# Side-chain preferences of a minibinder against a uridine/cytidine kinase

The target is uridine/cytidine kinase from Thalassotalea sp. PS06, possibly a single domain of it, and the binder is a 92-residue miniprotein.

Target sequence: MIFKMENYESIDKVKFISVTGASGSGKSTFARKLCDSINSYWGIGTASVISEDEYYKCLKDLEPVQVGSYNFDNPLSIEHDKLLSDLEQLEKKLSIKINEYCFSSHSKLDTFKYIDPTKIVIVEGLFLLTNEHLKTKFSLNIFIDTPIDICLLRRIERDLKARGRDIQSISNQYRHTVRNALFEFILPTRQEADVRIDTSKSHNNIVRLLTSSILTDAFVS

Starting binder: MSIKELRTKLSKEHLRAVKFAIENPDDPDLNRKAIKQSKKVLRILEKYAKKEKHKKKIKELQKILDNNDFFTEDELADIFVAIMYLIANILQ

This is the structural model for those sequences.
Amino acid sequence: MIFKMENYESIDKVKFISVTGASGSGKSTFARKLCDSINSYWGIGTASVISEDEYYKCLKDLEPVQVGSYNFDNPLSIEHDKLLSDLEQLEKKLSIKINEYCFSSHSKLDTFKYIDPTKIVIVEGLFLLTNEHLKTKFSLNIFIDTPIDICLLRRIERDLKARGRDIQSISNQYRHTVRNALFEFILPTRQEADVRIDTSKSHNNIVRLLTSSILTDAFVS
Amino acid sequence: MSIKELRTKLSKEHLRAVKFAIENPDDPDLNRKAIKQSKKVLRILEKYAKKEKHKKKIKELQKILDNNDFFTEDELADIFVAIMYLIANILQ
Repeated sequence: MIFKMENYESIDKVKFISVTGASGSGKSTFARKLCDSINSYWGIGTASVISEDEYYKCLKDLEPVQVGSYNFDNPLSIEHDKLLSDLEQLEKKLSIKINEYCFSSHSKLDTFKYIDPTKIVIVEGLFLLTNEHLKTKFSLNIFIDTPIDICLLRRIERDLKARGRDIQSISNQYRHTVRNALFEFILPTRQEADVRIDTSKSHNNIVRLLTSSILTDAFVS
Repeated sequence: MSIKELRTKLSKEHLRAVKFAIENPDDPDLNRKAIKQSKKVLRILEKYAKKEKHKKKIKELQKILDNNDFFTEDELADIFVAIMYLIANILQ
């Protein structure tokens, strides 16, 4: 490429980007690919990824009577106030510390993820756009619009391999909570997206296309 | 127009081209809209380019866009990345 960024100085204002979509849509993988693409053009440390998944309420913190029936497939199951506070810390150029989360036990682990401030912060999650305060932080909203049947297939494969579940358990959860959350909370936010992307098809060049827009926008402080 | 207003305008116009390209890469009508939108961005940049190398690159891209009525997704990505660098370097 003949033309590269010349004499680029620091950008003062942090840019937040949301990547949302159904469970199994490929939003996490897409967010990582987008982050890698941005960093490849502007250098390592330009962008970072935060997962809403680390902000689920811990089962240990619930009242005993609530534990057996608690629906984690609901925006109220997410510590959105904590996520918002962490994004505000990053805006102030302060590092954040996040408990890693175990979906099998629905609890926070004793291990932590540390995220240093970056100029671009990609936040991926199911319910980000359901929260009015979080919405105001995002300068670009990307919805991963992968067909629902593909999402279900991917979710089954992931949960069988990575989360220690059987097909009956996965199916029961989908029928009773996951599908309802999809139609009640997730799909309605699709209308608020600036860009909708189907990851069931090749999307390597879509990542490059978006990177060109995100980096152009990052010059506007 | 202030430099900040110009940067904001170019960012929005470029995103518009990106949206056309992403919506359906194989759709000839959307592809033509992405081309038209990219030409609009280049016309704006042409007014502000001072260095000969930037003027030359703008003319090169304009010629490519004028001589084709459809680009593959890979070709559009190359064009859009080139436009990104032009915006960054011209408006510094």

The site centres on the target's helical stretch from N205 to V220, flanked by L140, D194 and V195 on one side and by Y41 and the N-terminal residues on the other. The starting binder meets it mainly with helices 1 and 4. All structures and binding effects described here are computed, not measured. Each trial mutates the working design, the best one found up to that point.

## Trial 1: E73→H, D74→Y and A77→Q

With E73→H, D74→Y and A77→Q in helix 4, predicted engagement with the target fades sharply. H73 gains a hydrogen bond to target R208, Y74 trades a salt bridge with that arginine for packing, and Q77 leaves target L209 for Y41 and S212. The binder moves, and its H14 loses a hydrogen bond to target S212. Larger side chains may crowd this region, but no single mutation can be blamed.

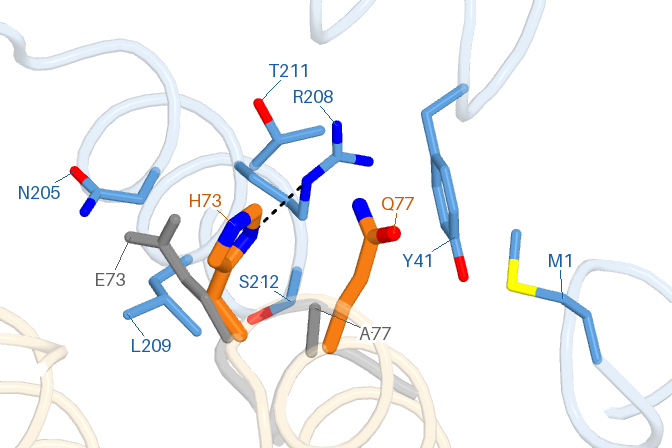
A77→Q and E73→H near target Y41, N205, R208 and S212, with the old binder laid onto the new pose (old side chains gray, new ones orange, target residues blue). Each close-up shows one of several predicted models, with close polar atoms joined by dashes; the text follows the consensus of the predictions, so the two can differ.

## Trial 2: K4→A, K57→F and D74→H

According to the model, K4→A, K57→F and D74→H together greatly diminish binding. Position 4 stays clear of the target, F57 in helix 3 lies against target M1 instead of F3, and H74 replaces the salt bridge to target R208 with a hydrogen bond. The binder again moves and loosens its helix 1 contacts, although the individual effects cannot be separated.

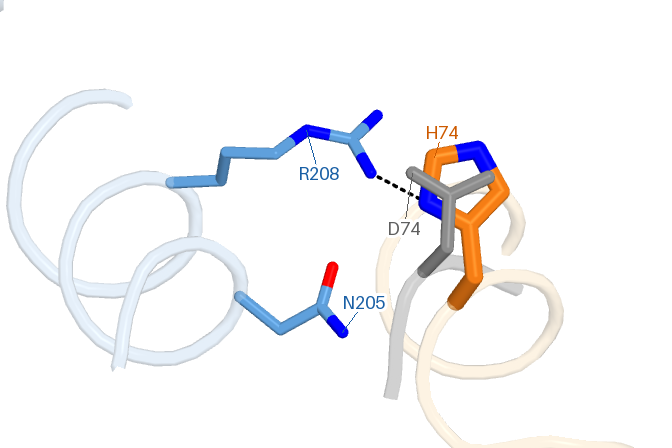
D74→H beside target N205 and R208.

## Trial 3: H14→F

H14→F, in helix 1, yields a looser predicted binder. The histidine hydrogen-bonds to target S212 and rests against S213, whereas the phenylalanine finds no lasting partner. In this setting, the ring appears to give up a polar interaction without gaining packing in return.

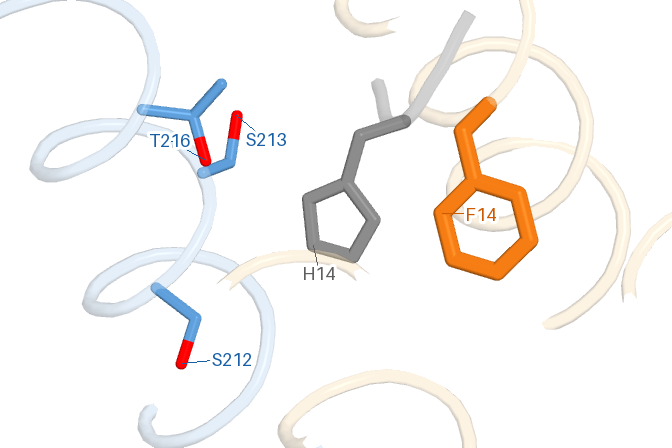
H14→F near target S212, S213 and T216.

## Trial 4: S11→E

The computed outcome of S11→E is strongly negative for binding. This helix 1 serine hydrogen-bonds to target D217, and with glutamate the model cannot place the binder reliably. Repulsion between the carboxylates is plausible, as is crowding, but there is no trustworthy structure to confirm either.

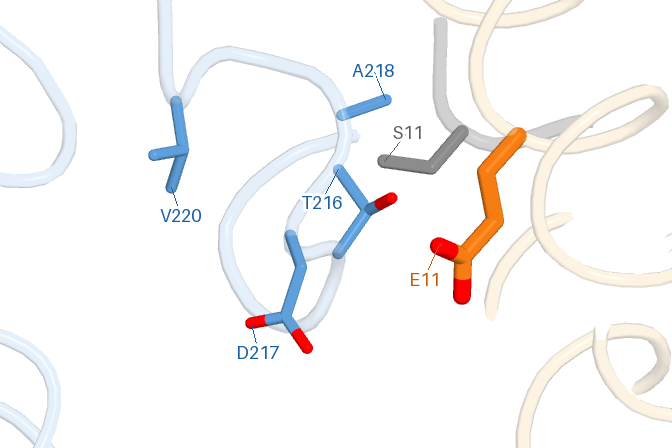
S11→E near target T216, D217 and A218.

## Trial 5: H54→E

The H54→E variant's engagement with the target likely remains steady. The helix 3 histidine leans on target F3 and the glutamate does not, so this peripheral contact seems dispensable. The starting sequence remains the working design.

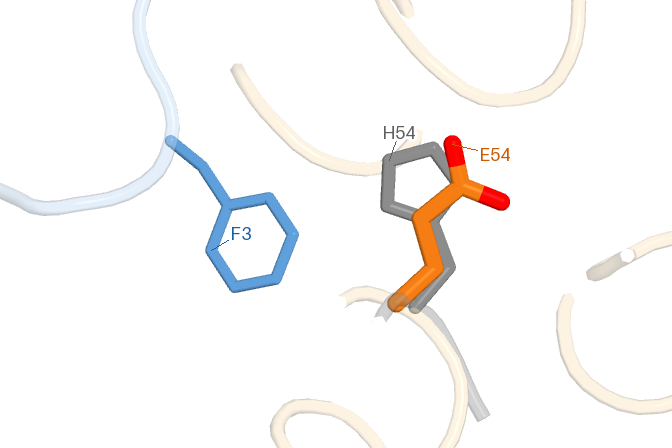
H54→E beside target F3.

## Trial 6: K4→E

The model indicates that K4→E enhances binding, and the variant becomes the working design. Neither side chain holds a contact with the target, but nearby binder R7 gains a hydrogen bond to the backbone of target V220. The effect is presumably indirect: glutamate suits the N-terminal end of a helix and may steady helix 1 or orient the arginine.

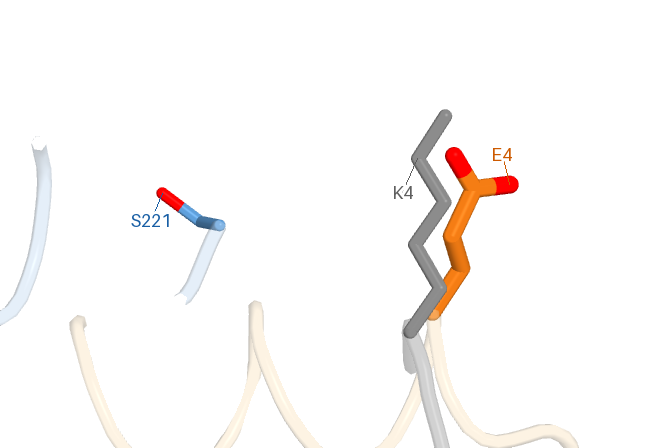
K4→E with target S221.

## Trial 7: S11→K

Applied to the working design, S11→K gives a looser binder in the prediction. Although opposite in charge to target D217, the lysine instead reaches the backbone of T216 and touches A218. The binder is displaced, separating its R7 from target V220. Since both charges fare worse than serine, side-chain length probably matters here.

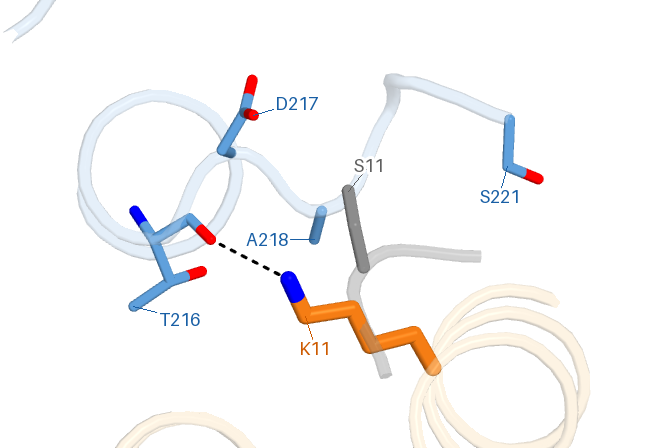
S11→K near target T216, D217 and A218.

## Trial 8: F80→Y

Computed against the working design, F80→Y is negative for binding. Both rings lie against target L209 from helix 4, but with tyrosine the hydrogen bond between binder S11 and target D217 disappears. The added hydroxyl may be poorly accommodated beside the nonpolar leucine.

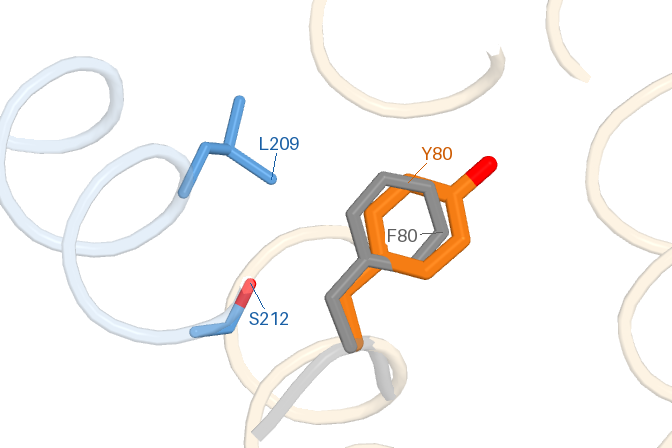
F80→Y beside target L209 and S212.

## Trial 9: D74→E

With D74→E, engagement with the target likely intensifies, and the mutation is carried forward. The aspartate forms a salt bridge with target R208, while the longer glutamate only grazes R208 and N205. These contacts do not explain the gain, though glutamate's greater helix propensity may contribute. The salt bridge is evidently not required.

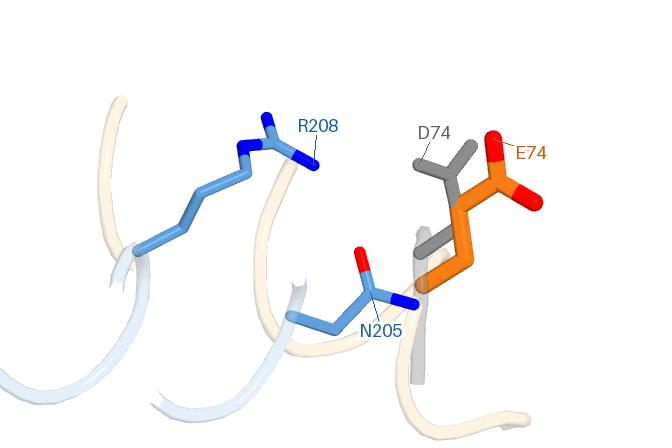
D74→E beside target N205 and R208.

## Trial 10: H14→F, L15→F and A88→I

By the model's account, H14→F, L15→F and A88→I together enhance binding, and all three enter the working design. F14 lacks histidine's hydrogen bond but now settles against target S212, S213 and T216. F15 keeps the contact with target L140 and extends to D194. In helix 4, A88 touches target M5 and W42, whereas I88 fits among W42, L215, T216, F219 and V220, a largely hydrophobic pocket.

H14→F alone was unfavorable in trial 3, so either its effect depends on the surrounding sequence or the other mutations outweigh its cost.

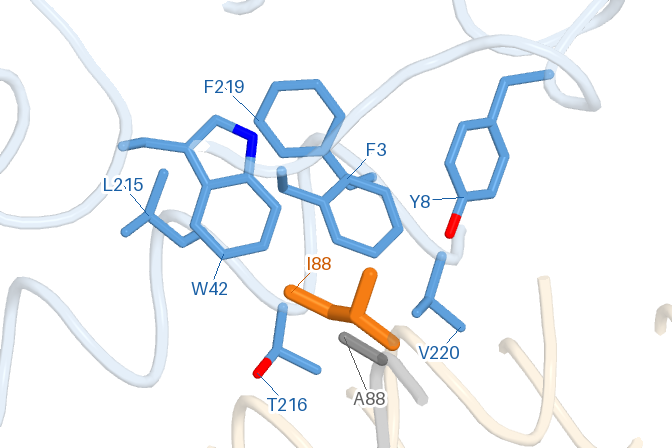
A88→I among target W42, L215, T216, F219 and V220.

## Trial 11: K19→S, D26→E and Q92→Y

Combining K19→S, D26→E and Q92→Y yields a binder predicted to be about equivalent to the working design, which is retained. In helix 1, S19 gives up lysine's hydrogen bond to the backbone of target D194. Loop position 26 stays off the interface, and the terminal Y92 touches target I11 and F219 in place of Y8. The changes may each be minor, or they may cancel.

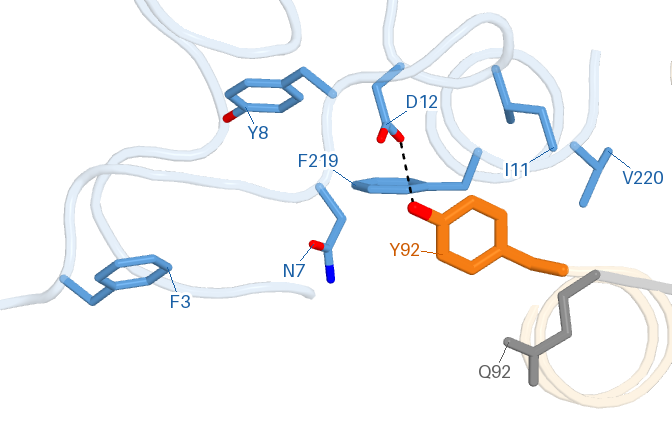
Q92→Y near target Y8, I11 and F219.

## Trial 12: I88→A

The computed effect of the reversion I88→A is negative for binding. Alanine touches only target M5, vacating the pocket formed by W42, L215, T216, F219 and V220. This isolates one mutation of trial 10 and supports a contribution from hydrophobic bulk at position 88.

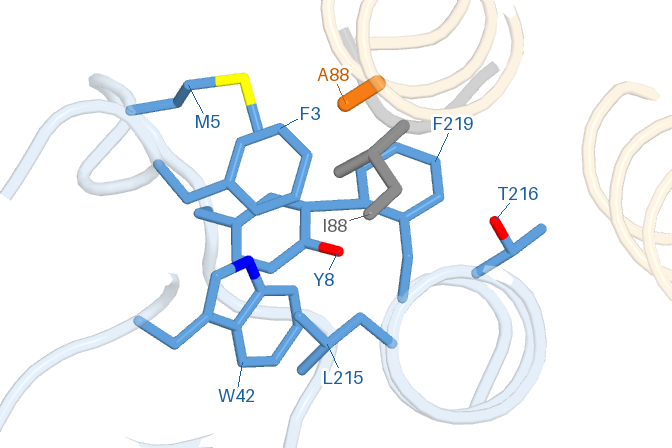
I88→A near target M5, W42, L215 and F219.

## Trial 13: K19→W

The K19→W variant's engagement with the target likely falls steeply. The indole lies against target V195 and I206, replacing the hydrogen bond to D194. The binder is repositioned, with its F14 leaving target S212 and S213. Because serine was tolerated in trial 11, bulk is a likelier cause than the lost bond.

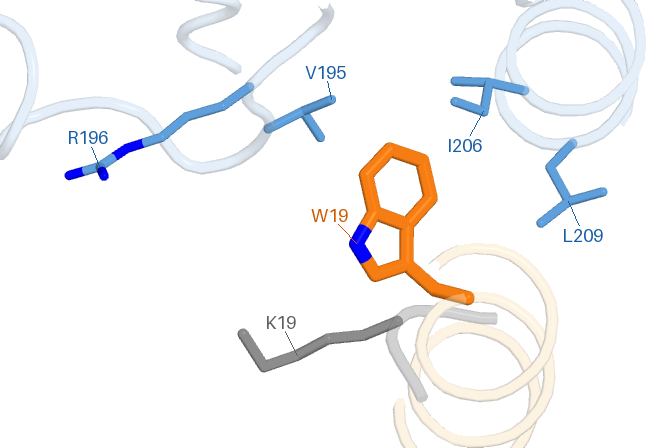
K19→W near target V195 and I206, with the old binder laid onto the new pose.

## Trial 14: E23→R

In the model, E23→R has little effect on binding and is not adopted. This helix 1 glutamate touches target V195 and hydrogen-bonds to the backbone of R196, while arginine keeps neither interaction. Tolerance of a charge reversal suggests that these edge contacts contribute little.

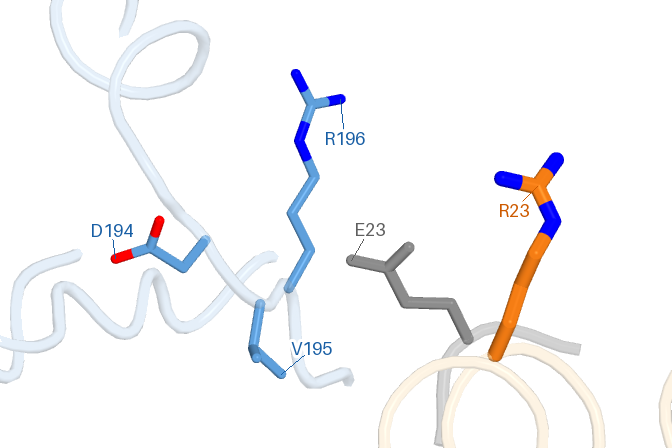
E23→R near target D194, V195 and R196.

## Trial 15: R7→S, F15→L and E74→Q

Together, R7→S, F15→L and E74→Q yield a far looser predicted binder. They remove the arginine beside target V220, the ring against L140 and D194, and the negative charge near R208. No dependable binding arrangement emerges, so the new contacts are unknown and the loss cannot be assigned to one mutation.

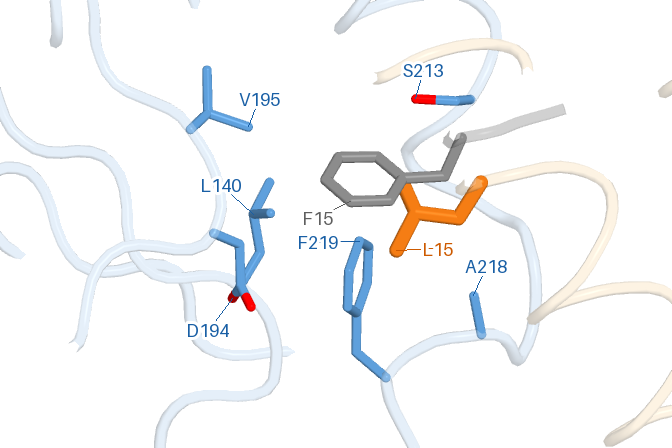
F15→L near target L140, D194 and V195.

## Trial 16: I22→V

Relative to the working design, the computed outcome of I22→V is flat, and isoleucine stays. Valine no longer reaches target V195 from helix 1 but preserves the contacts with I206, L209 and L210. Either branched side chain seems adequate for this hydrophobic patch.

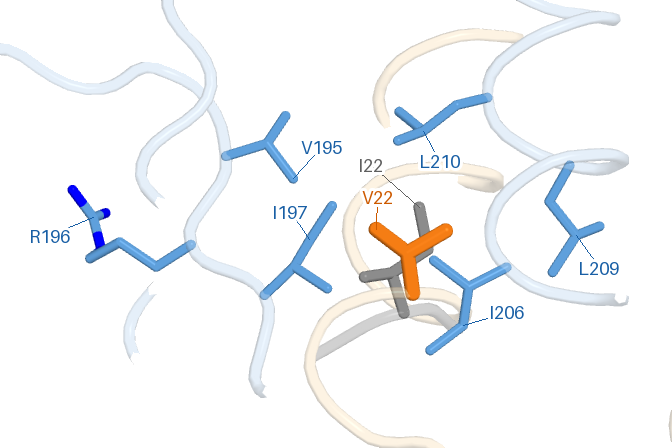
I22→V among target V195, I206, L209 and L210.

## Trial 17: I88→L

With I88→L, predicted engagement holds steady, and the working design is unchanged. Leucine retains target W42, F219 and V220 while losing L215 and T216. Taken with the alanine result, this suggests that size and hydrophobicity matter more than the exact branching.

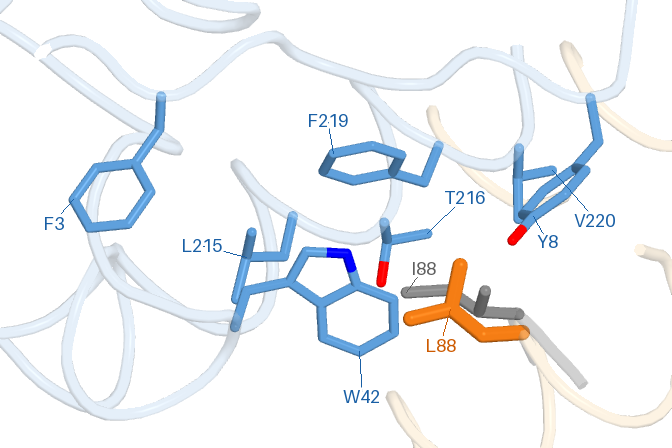
I88→L among target W42, L215, F219 and V220.

## Trial 18: M84→D

The model suggests that M84→D severely diminishes binding. The helix 4 methionine lies against target S212 and L215. Aspartate loses L215 and hydrogen-bonds to T216, while the binder moves and its Y85 detaches from target Y41 and W42. The new bonds probably cannot repay the cost of putting a charge against a partly nonpolar surface.

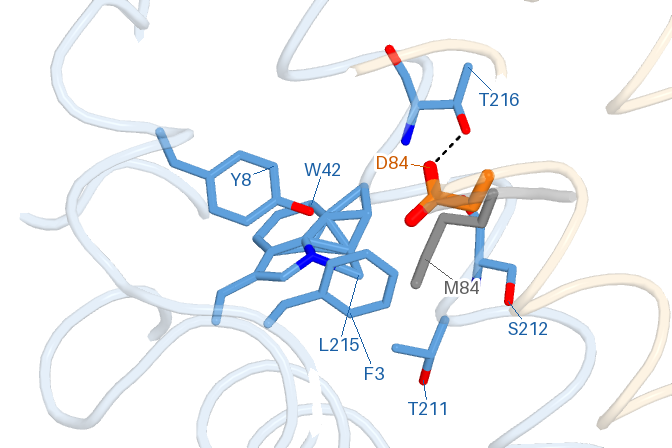
M84→D near target S212, L215 and T216.

## The resulting design

The best design is that of trial 10, carrying K4→E, H14→F, L15→F, D74→E and A88→I. It is predicted to bind far better than the starting sequence, and its interface is modelled with confidence.

Final binder: MSIEELRTKLSKEFFRAVKFAIENPDDPDLNRKAIKQSKKVLRILEKYAKKEKHKKKIKELQKILDNNDFFTEEELADIFVAIMYLIINILQ

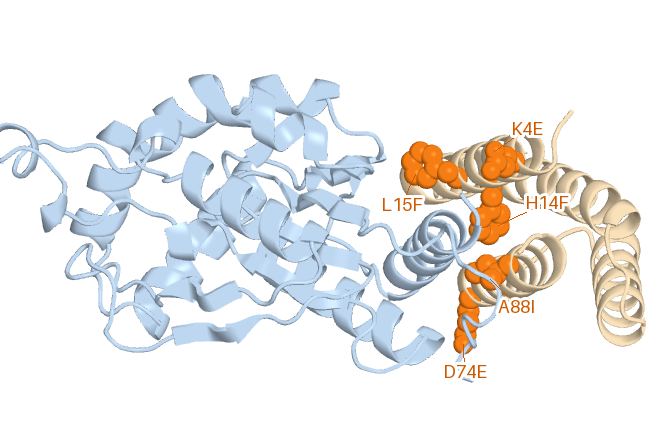
The whole final complex, with the target pale blue, the binder pale orange and the side chains that differ from the start as orange spheres.

## What the target asks of a binder

The predictions favor a largely hydrophobic face on helices 1 and 4. Binder position 88 needs a side chain such as isoleucine or leucine against target W42, F219 and V220. Methionine suits position 84 beside target L215, while phenylalanine at 80 and isoleucine or valine at 22 cover target L209. Phenylalanines at 14 and 15 belong to the best design, although neither shows a benefit in isolation.

Among polar positions, the predictions favor a small serine at 11 near target D217, and glutamate at 4 and 74, probably for indirect reasons. Binder R7 meets target V220 and binder D78 pairs with target R208, but neither is tested alone. Positions 23 and 54 appear tolerant.

The changes to avoid are long charged residues at 11, tryptophan at 19, tyrosine at 80, aspartate at 84 and alanine at 88. Additional contacts are not expected to help when they come at the price of displacing the binder.